A nanobody on a two-helix face of a small predicted protein

The most distinctive residue of this site is a histidine, the only aromatic residue on the surface the nanobody covers. Its ring offers a flat face to pack against and can also hydrogen-bond. Around it lie leucines, an isoleucine and a valine, bordered by lysines and by glutamates. The target is a small protein known only as a predicted ORF, and the sequence used may be a single domain of it. Nothing here was tested at the bench: the structures and every effect on binding were computed by a model, so whether any of these designs binds is unknown.

Target: MARYMREDLRNDLKGINEVAKERGKVTYLEAQGRNGYTGLDEYSSITNRCIRTIKCGTPKECLHAALEWAI
Starting nanobody: QVQLQESGGGLVQPGGSLRLSCAASGSSISNYLMGWYRQAPGKQREQVATILGDGTAAYADSVKGRFTISRDNAKNTVYLQMNSLKPEDTAVYYCNARPLGGYASGGSSWGQGTQVTVSS

This is the structural model for those sequences.
Amino acid sequence: MARYMREDLRNDLKGINEVAKERGKVTYLEAQGRNGYTGLDEYSSITNRCIRTIKCGTPKECLHAALEWAI
Amino acid sequence: QVQLQESGGGLVQPGGSLRLSCAASGSSISNYLMGWYRQAPGKQREQVATILGDGTAAYADSVKGRFTISRDNAKNTVYLQMNSLKPEDTAVYYCNARPLGGYASGGSSWGQGTQVTVSS
């Protein structure tokens, strides 16, 4: 069983961002590499600029935060 | 392609409980992000709970502490246990499956829905 990697998170975020868009959010999430960990950042869909960091941690921890954010 | 069938809806008094089931066929749900959504008359569909293949779950604030999403791999089924039901929970409840592993769009599947009515 393969470890859940940042690229797996990026792929899952595509679906999570579609859920958020369906709910009317005008922001989206992207995963960013950090020094030894992953940052989950929220961006404006209007400006494409980073608004804030939602979570820093492992890709799996970021996935959980993304799920909570989209709900 | 996964097919989803919800069941377990009904009429219940406030404070009561119901357990919804979502039976999947066509594929193992272990590779899907599974969720429960609801839609009340005149309102937009909203997500109430979601669960990953490893059992990690998230909930909308309006149901947190009252609803529990779970899965049974042997039965290829996802459940929504709804406790302390309120009239505001009245809606058609839908099961949704989205493929994991980076599908960017529209690969999700929906069930037909099951009606939950909370009324005295």
């Amino acid at each position: 069983m393969a470890r859940y990697m940042r690229e797996d998170l990026r792929n899952d975020l595509k679906g999570i961002n579609e859920v958020a868009k369906e709910r009317g959010k005008v922001t989206y999430l992207e995963a960013q590499g950090r020094n030894g960990y992953t940052g989950l950042d929220e961006y404006s869909s209007i400006t494409n600029r980073c608004i804030r960091t939602i979570k820093c941690g492992t890709p799996k921890e970021c996935l959980h935060a993304a799920l909570e954010w989209a709900i | 392609q996964v097919q989803l069938q919800e069941s377990g809806g009904g009429l219940v008094q406030p404070g009561g409980s119901l357990r919804l089931s979502c039976a999947a066929s066509g594929s193992s749900i272990s590779n899907y992000l599974m969720g429960w959504y609801r839609q009340a008359p005149g309102k937009q569909r909203e997500q109430v709970a979601t669960i990953l293949g490893d059992g990690t779950a998230a909930y909308a604030d309006s149901v947190k502490g009252r609803f529990t999403i779970s899965r049974d791999n042997a039965k290829n089924t996802v459940y929504l246990q709804m406790n302390s039901l309120k009239p505001e929970d009245t809606a058609v409840y839908y099961c949704n499956a989205r493929p994991l592993g980076g599908y960017a769009s529209g690969g999700s599947s929906w069930g037909q829905g099951t009606q939950v009515t909370v009324s005295s």

Numbering runs sequentially along each chain, not by an antibody scheme. In the starting model, CDR2 covered the helix that carries His64. The binder's Leu52 packed against the target's Leu63 and Leu67, Ala58 against Leu67 and Glu68, and Thr56 against His64, while Asp54 formed a salt bridge with Lys60. In CDR3, Arg98 formed a salt bridge with Glu22 and packed against Val19. Framework residue Gln47 rested on Ile71. This design was the first incumbent.

1. The first variant carried the swap leucine 33 to valine, in CDR1. It came out behind the incumbent in the prediction, so the starting design was kept. Leu33 had made only slight contact with the target's Leu67, and the model could not place Val33 with confidence. Valine is just as greasy but shorter, so it may have reached Leu67 less well.

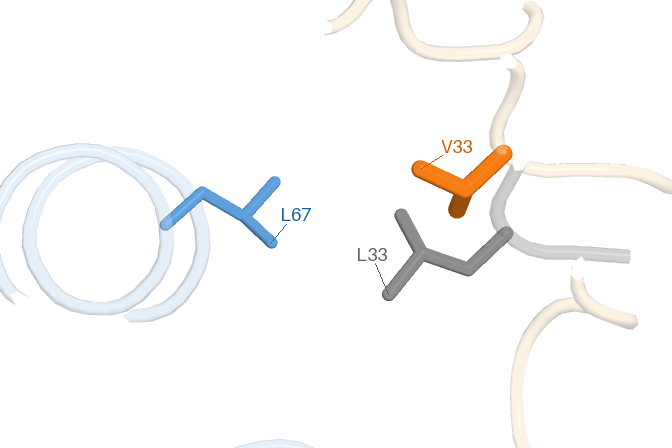
Leucine 33 to valine near the target's Leu67, with the old side chain in gray, the new one in orange and the target's residue in blue. These views use one predicted model apiece and draw its polar contacts as dashes; the text goes by what most predictions agree on, which may be fewer bonds.

2. Next came glycine 102 to proline, in CDR3. The result was a predicted gain, and the variant became the incumbent. Gly102 had lightly touched the target's Asn11 and Lys14, whereas Pro102 held no lasting contact with the target. The contacts therefore do not explain the improvement. Proline has a stiffer backbone than glycine, but nothing in the model shows that this was the cause.

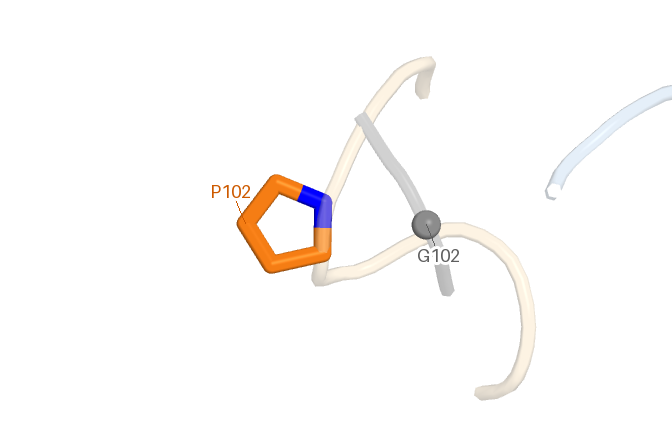
Glycine 102 to proline, with the old binder laid onto the new pose; no target residue is close enough to be drawn.

3. With Pro102 in place, the neighboring swap glycine 101 to glutamate was tried. This variant was predicted to bind more weakly, and the incumbent stayed. Gly101 sat lightly against the target's Asn11 and Lys14. A glutamate might have been expected to attract the lysine, yet its modelled position was too uncertain to show any such pairing. The likelier reading is that a bulky side chain did not fit where glycine had none.

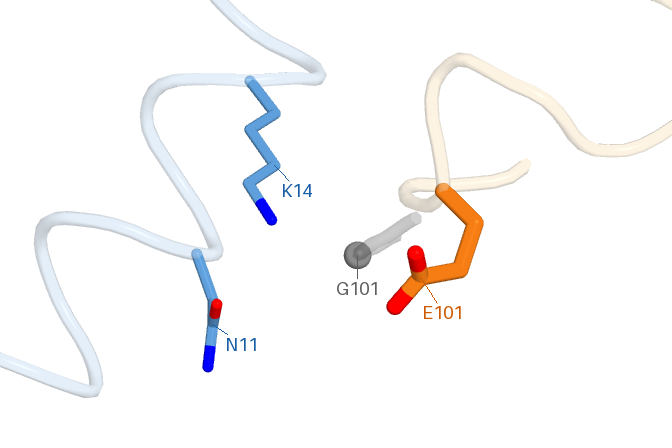
Glycine 101 to glutamate beside the target's Asn11 and Lys14.

4. Serine 105 to aspartate, also in CDR3, left predicted affinity about where it was, and the swap was not carried forward. Ser105 had packed against the target's Glu18, and Asp105 kept no stable contact there, perhaps because two negative charges repel. Elsewhere, the binder's Leu33 now packed against Leu67, while Ala104 lost its packing on Lys14. One contact came and others went, in keeping with a level result.

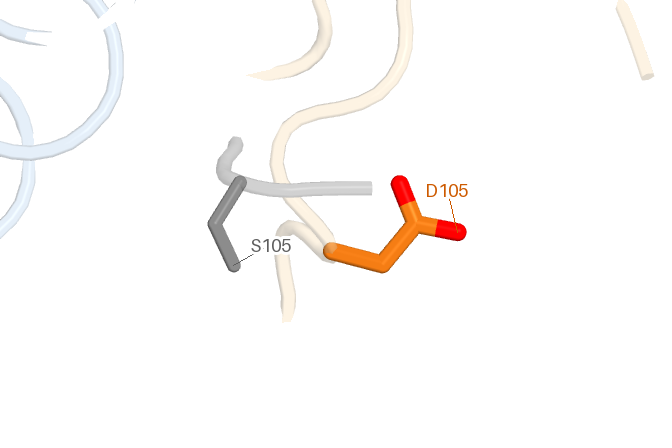
Serine 105 to aspartate, with the old binder laid onto the new pose; no target residue is close enough to be drawn.

5. In CDR2, alanine 57 to threonine made no real difference to the prediction, and the incumbent remained Ala57. This residue met the target through its backbone, which hydrogen-bonded to His64, and Thr57 kept that bond. Because the contact did not depend on the side chain, a somewhat larger and more polar one probably mattered little. Leu100 also came to pack on the target's Gly15, without a clear change in the outcome.

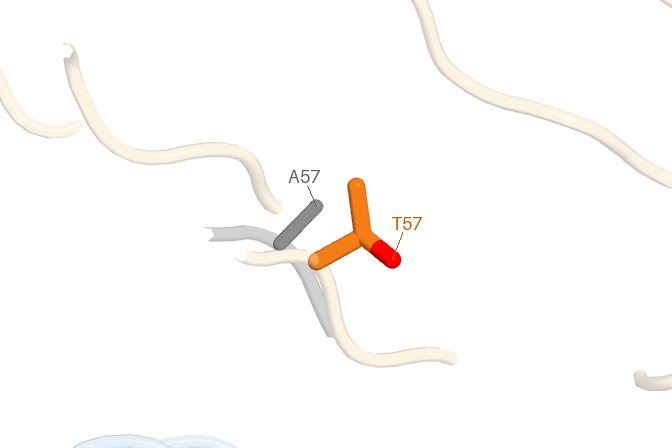
Alanine 57 to threonine; no target residue is close enough to be drawn.

6. The swap glycine 101 to threonine returned to CDR3 with a smaller side chain than glutamate, and an uncharged one. Predicted affinity was lower than the incumbent's, so Gly101 stayed. The light touch on the target's Asn11 and Lys14 was not kept, and Ala104 lost its packing on Lys14. Thr50 did gain a contact with Ile71, but this did not rescue the variant. As with glutamate, the added bulk was probably unwelcome.

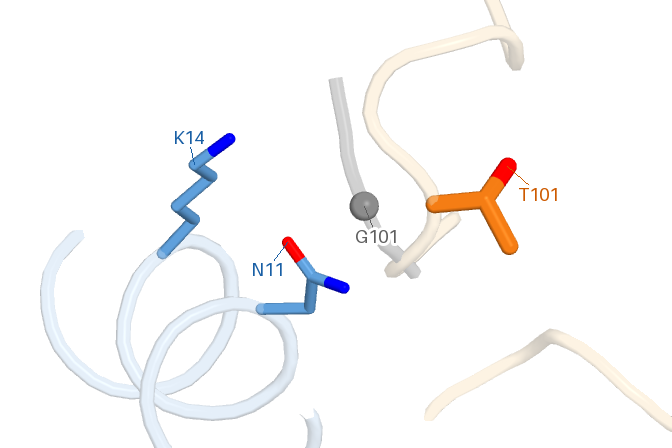
Glycine 101 to threonine beside the target's Asn11 and Lys14.

7. Alanine 58 to serine, in CDR2, was predicted to destabilize the complex by a wide margin, and it was dropped. Ala58 had packed against the target's Leu67 and Glu68, and the model gave no reliable position for Ser58. The two side chains are close in size, but serine carries a polar hydroxyl. Placing that group against a greasy leucine is a plausible cost.

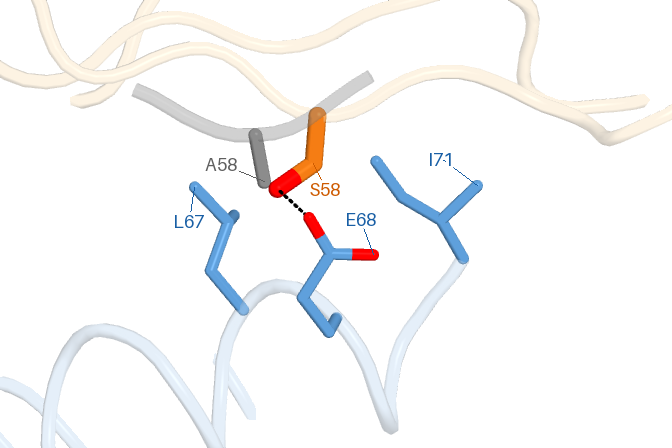
Alanine 58 to serine near the target's Leu67, Glu68 and Ile71.

8. A second swap at position 105 was serine 105 to glycine. It came out far ahead in the prediction and became the incumbent, now carrying Pro102 and Gly105. Gly105 made only slight contact with the target's Glu18, where Ser105 had packed more fully. The gains lay elsewhere: Leu33 packed on Leu67, and Asp54 and Thr56 both hydrogen-bonded to His64, though Ala104 lost its packing on Lys14. The Leu33 and Ala104 changes had also accompanied the neutral aspartate swap, so the new bonds to His64 are the more telling difference. Removing the side chain may have let the binder settle closer there.

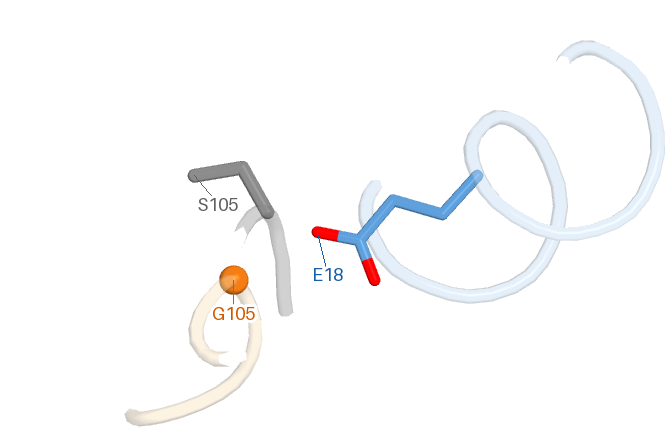
Serine 105 to glycine near the target's Glu18.

9. Position 58 was then revisited with alanine 58 to valine. Here predicted affinity was higher, and Val58 joined Pro102 and Gly105 in the incumbent. Both side chains packed against the same target residues, Leu67, Glu68 and Ile71. Valine is larger and still nonpolar, so it probably covered the greasy part of that surface more fully.

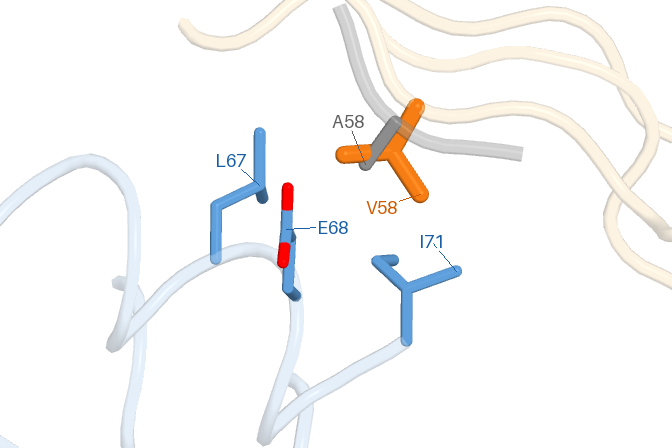
Alanine 58 to valine against the target's Leu67, Glu68 and Ile71.

10. Leucine 100 to phenylalanine, in CDR3, was a large predicted loss, and Leu100 was retained. Phe100 still packed on the target's Asp12 and Gly15 and even added Ile16. Around it, however, the binder lost three contacts: the salt bridge from Arg98 to Glu18, the backbone hydrogen bond from Gly101 to Asp12, and the packing of Pro102 on Asn11. The bulkier ring probably pushed the loop out of place.

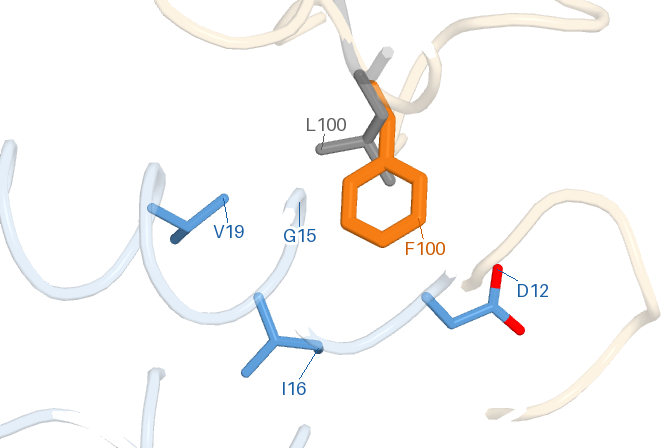
Leucine 100 to phenylalanine near the target's Asp12, Gly15, Ile16 and Val19, with the old binder laid onto the new pose.

11. The same position was tested with leucine 100 to asparagine. This variant fell far behind the incumbent in the prediction and went no further. Asn100 hydrogen-bonded to the target's Asp12 and to the backbone of Gly15, in place of leucine's packing on both. Even so, Arg98 lost its salt bridge with Glu18 and its packing on Gly15, and Leu33 came off Leu67. Thr56 gained packing on Leu63. The new polar bonds evidently did not make up for the lost greasy side chain and the contacts that went with it.

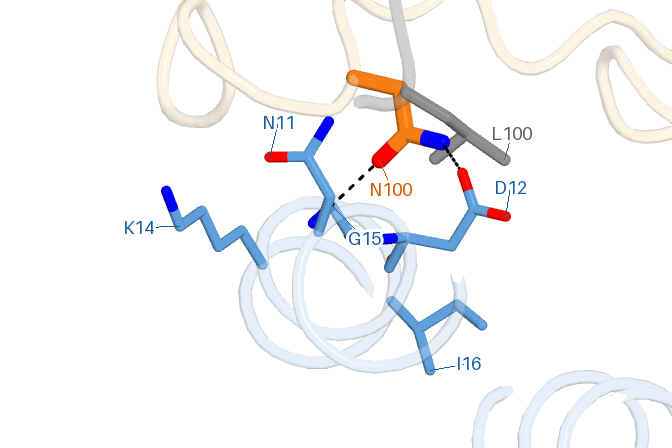
Leucine 100 to asparagine among the target's Asn11, Asp12, Lys14, Gly15 and Ile16.

12. Glycine 101 to arginine put a long, positively charged side chain beside the target's Asp12. It was predicted to bind much more weakly, and the incumbent held. Gly101 had been hydrogen-bonding to Asp12 through its backbone, and the model could not place Arg101 dependably. Opposite charge alone did not help. With glutamate and threonine also behind at this position, the simplest inference is that there was little room for any side chain.

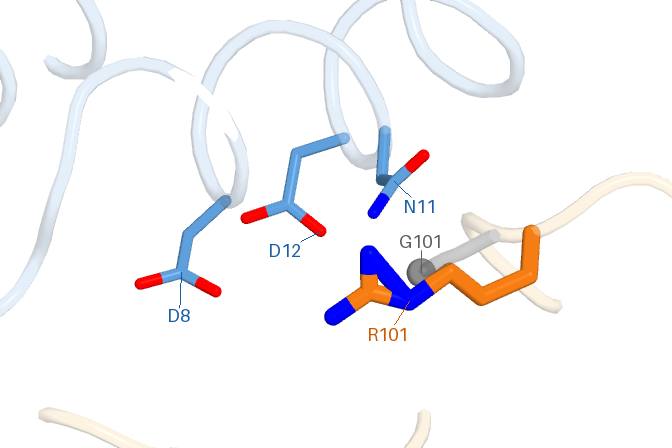
Glycine 101 to arginine near the target's Asp8, Asn11 and Asp12.

13. Threonine 50 to arginine, in CDR2, cost a great deal of predicted affinity and was not kept. Thr50 had packed on the target's Ile71, while Arg50 reached Val19 instead. The backbone hydrogen bond from Gly105 to Glu18 disappeared as well. A long, charged side chain was probably a poor match for a patch made of Val19, Leu67 and Ile71.

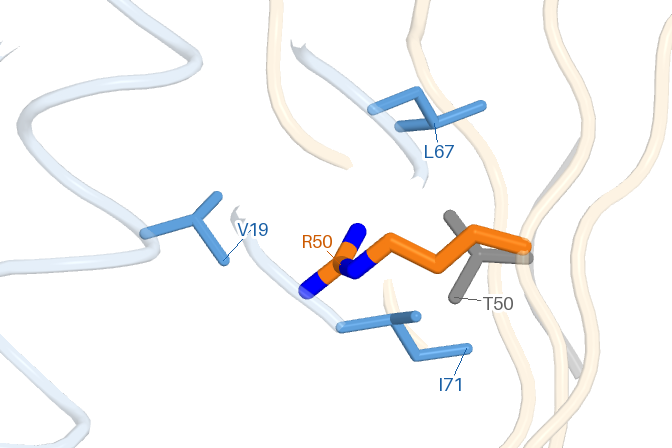
Threonine 50 to arginine near the target's Val19, Leu67 and Ile71.

14. Alanine 104 to arginine, in CDR3, was predicted to destabilize the complex severely, so Ala104 remained. The alanine had packed on the target's Lys14, and the arginine had no trustworthy modelled position. Arginine and lysine are both positively charged, so repulsion is a likely contributor, along with the much greater size.

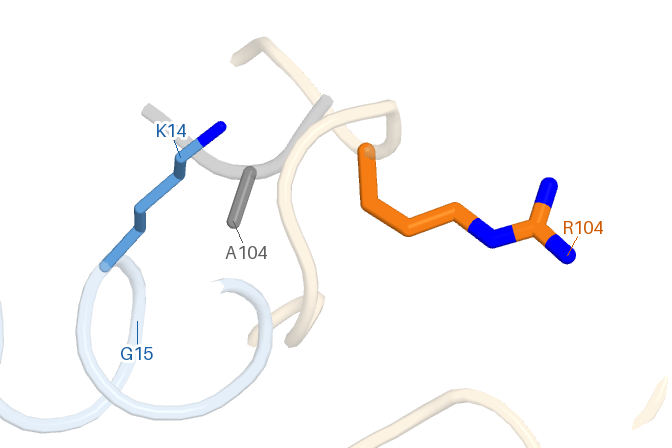
Alanine 104 to arginine near the target's Lys14 and Gly15, with the variant laid onto the earlier design's pose.

15. Proline 102 to glutamine altered a residue that had itself been swapped in earlier. The variant ranked far lower in predicted affinity, and Pro102 was kept. By this stage the proline packed on the target's Asn11, a contact Gln102 did not hold steadily. Glutamine could in principle hydrogen-bond to asparagine, but the model showed no such bond. Loss of the proline's packing is the only direct clue to the result.

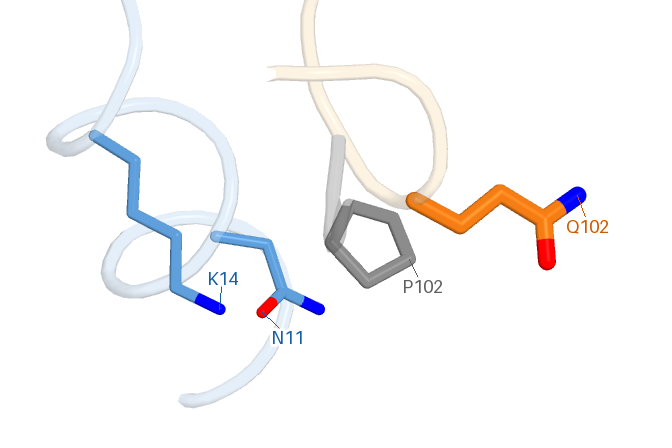
Proline 102 to glutamine near the target's Asn11 and Lys14.

16. Leucine 52 to phenylalanine, in CDR2, produced a steep predicted loss, and the incumbent was unchanged. Leu52 had packed between the target's Leu63 and Leu67, and Phe52 could not be positioned with confidence. Both side chains are greasy, so polarity is not the problem. The larger aromatic ring was probably too big for the space.

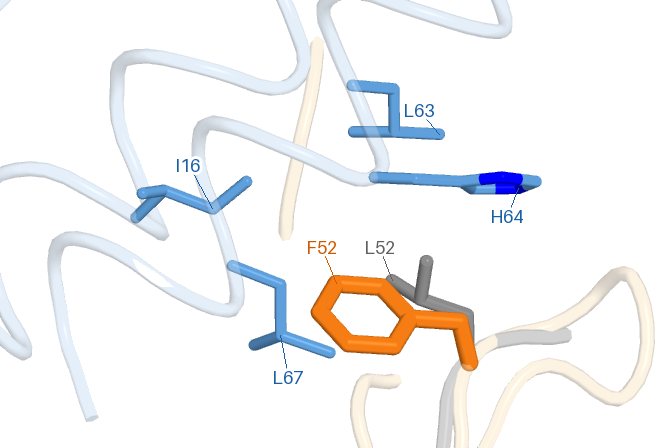
Leucine 52 to phenylalanine near the target's Ile16, Leu63, His64 and Leu67, with the variant laid onto the earlier design's pose.

17. Threonine 56 to tyrosine, in CDR2, was predicted to bind more tightly than the incumbent and replaced it. Thr56 had packed on the target's His64 and hydrogen-bonded to it. Tyr56 gave up that bond but still packed on His64, and it added both packing and a hydrogen bond to Glu68. In CDR3, the backbone hydrogen bond to Glu18 passed from Gly105 to Gly107. A larger aromatic side chain with a hydroxyl probably suited a surface that offers both a ring and a charged group.

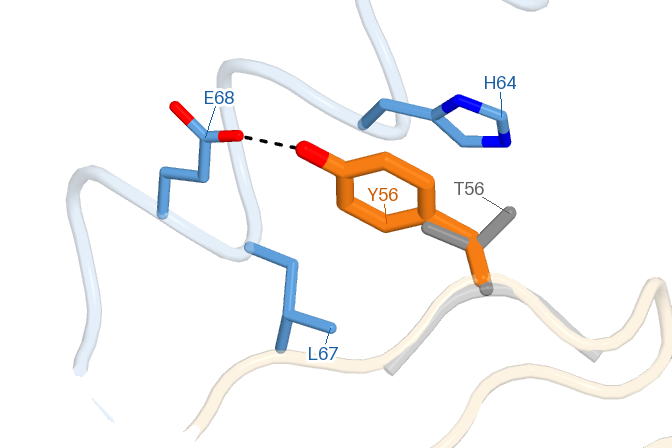
Threonine 56 to tyrosine near the target's His64, Leu67 and Glu68.

That variant was the overall best. It combined Tyr56, Val58, Pro102 and Gly105, and its predicted affinity was far higher than the starting design's.

Final nanobody: QVQLQESGGGLVQPGGSLRLSCAASGSSISNYLMGWYRQAPGKQREQVATILGDGYAVYADSVKGRFTISRDNAKNTVYLQMNSLKPEDTAVYYCNARPLGPYAGGGSSWGQGTQVTVSS

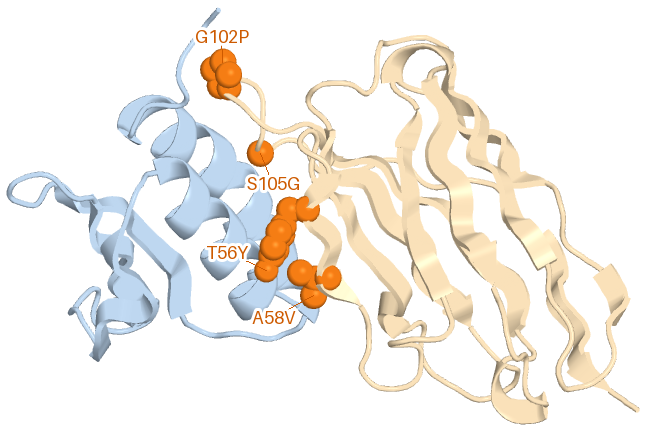
The whole final complex, with the target in pale blue, the binder in pale orange and the side chains that differ from the start as orange spheres.

What this target wants from a binder, as far as the predictions show, is a greasy center with well-placed polar contacts around it. In CDR2, the model favored leucine at 52, against Leu63 and Leu67, and valine at 58, against Leu67 and Ile71. Phenylalanine was too much at 52, and serine did poorly at 58. Position 50 lies on the same greasy patch, where threonine was favored over arginine. At 56, tyrosine served both His64 and Glu68. Position 57 was more forgiving, since its backbone made the contact.

CDR3 needed compactness. Glycine was favored at 101 over every replacement tried, and at 105 it was far better than serine, while aspartate there changed little. Alanine at 104 suited the space beside Lys14, where arginine did not. Leucine was preferred at 100 over both a larger ring and a polar side chain. Proline at 102 outranked glycine and glutamine, though its initial gain remains unexplained. In CDR1, leucine at 33 was modestly preferred to valine.

Two charged residues also anchored the final model: Asp54, paired with Lys60, and Arg98, paired with Glu18 and Glu22. Neither was varied, so their importance is inferred from contacts alone. The predictions advise against adding bulk to the tight CDR3 turn, polar groups to the leucine patch, or positive charge beside Lys14. They also caution that a new contact is no guarantee of a gain, since several variants formed one and still fell behind.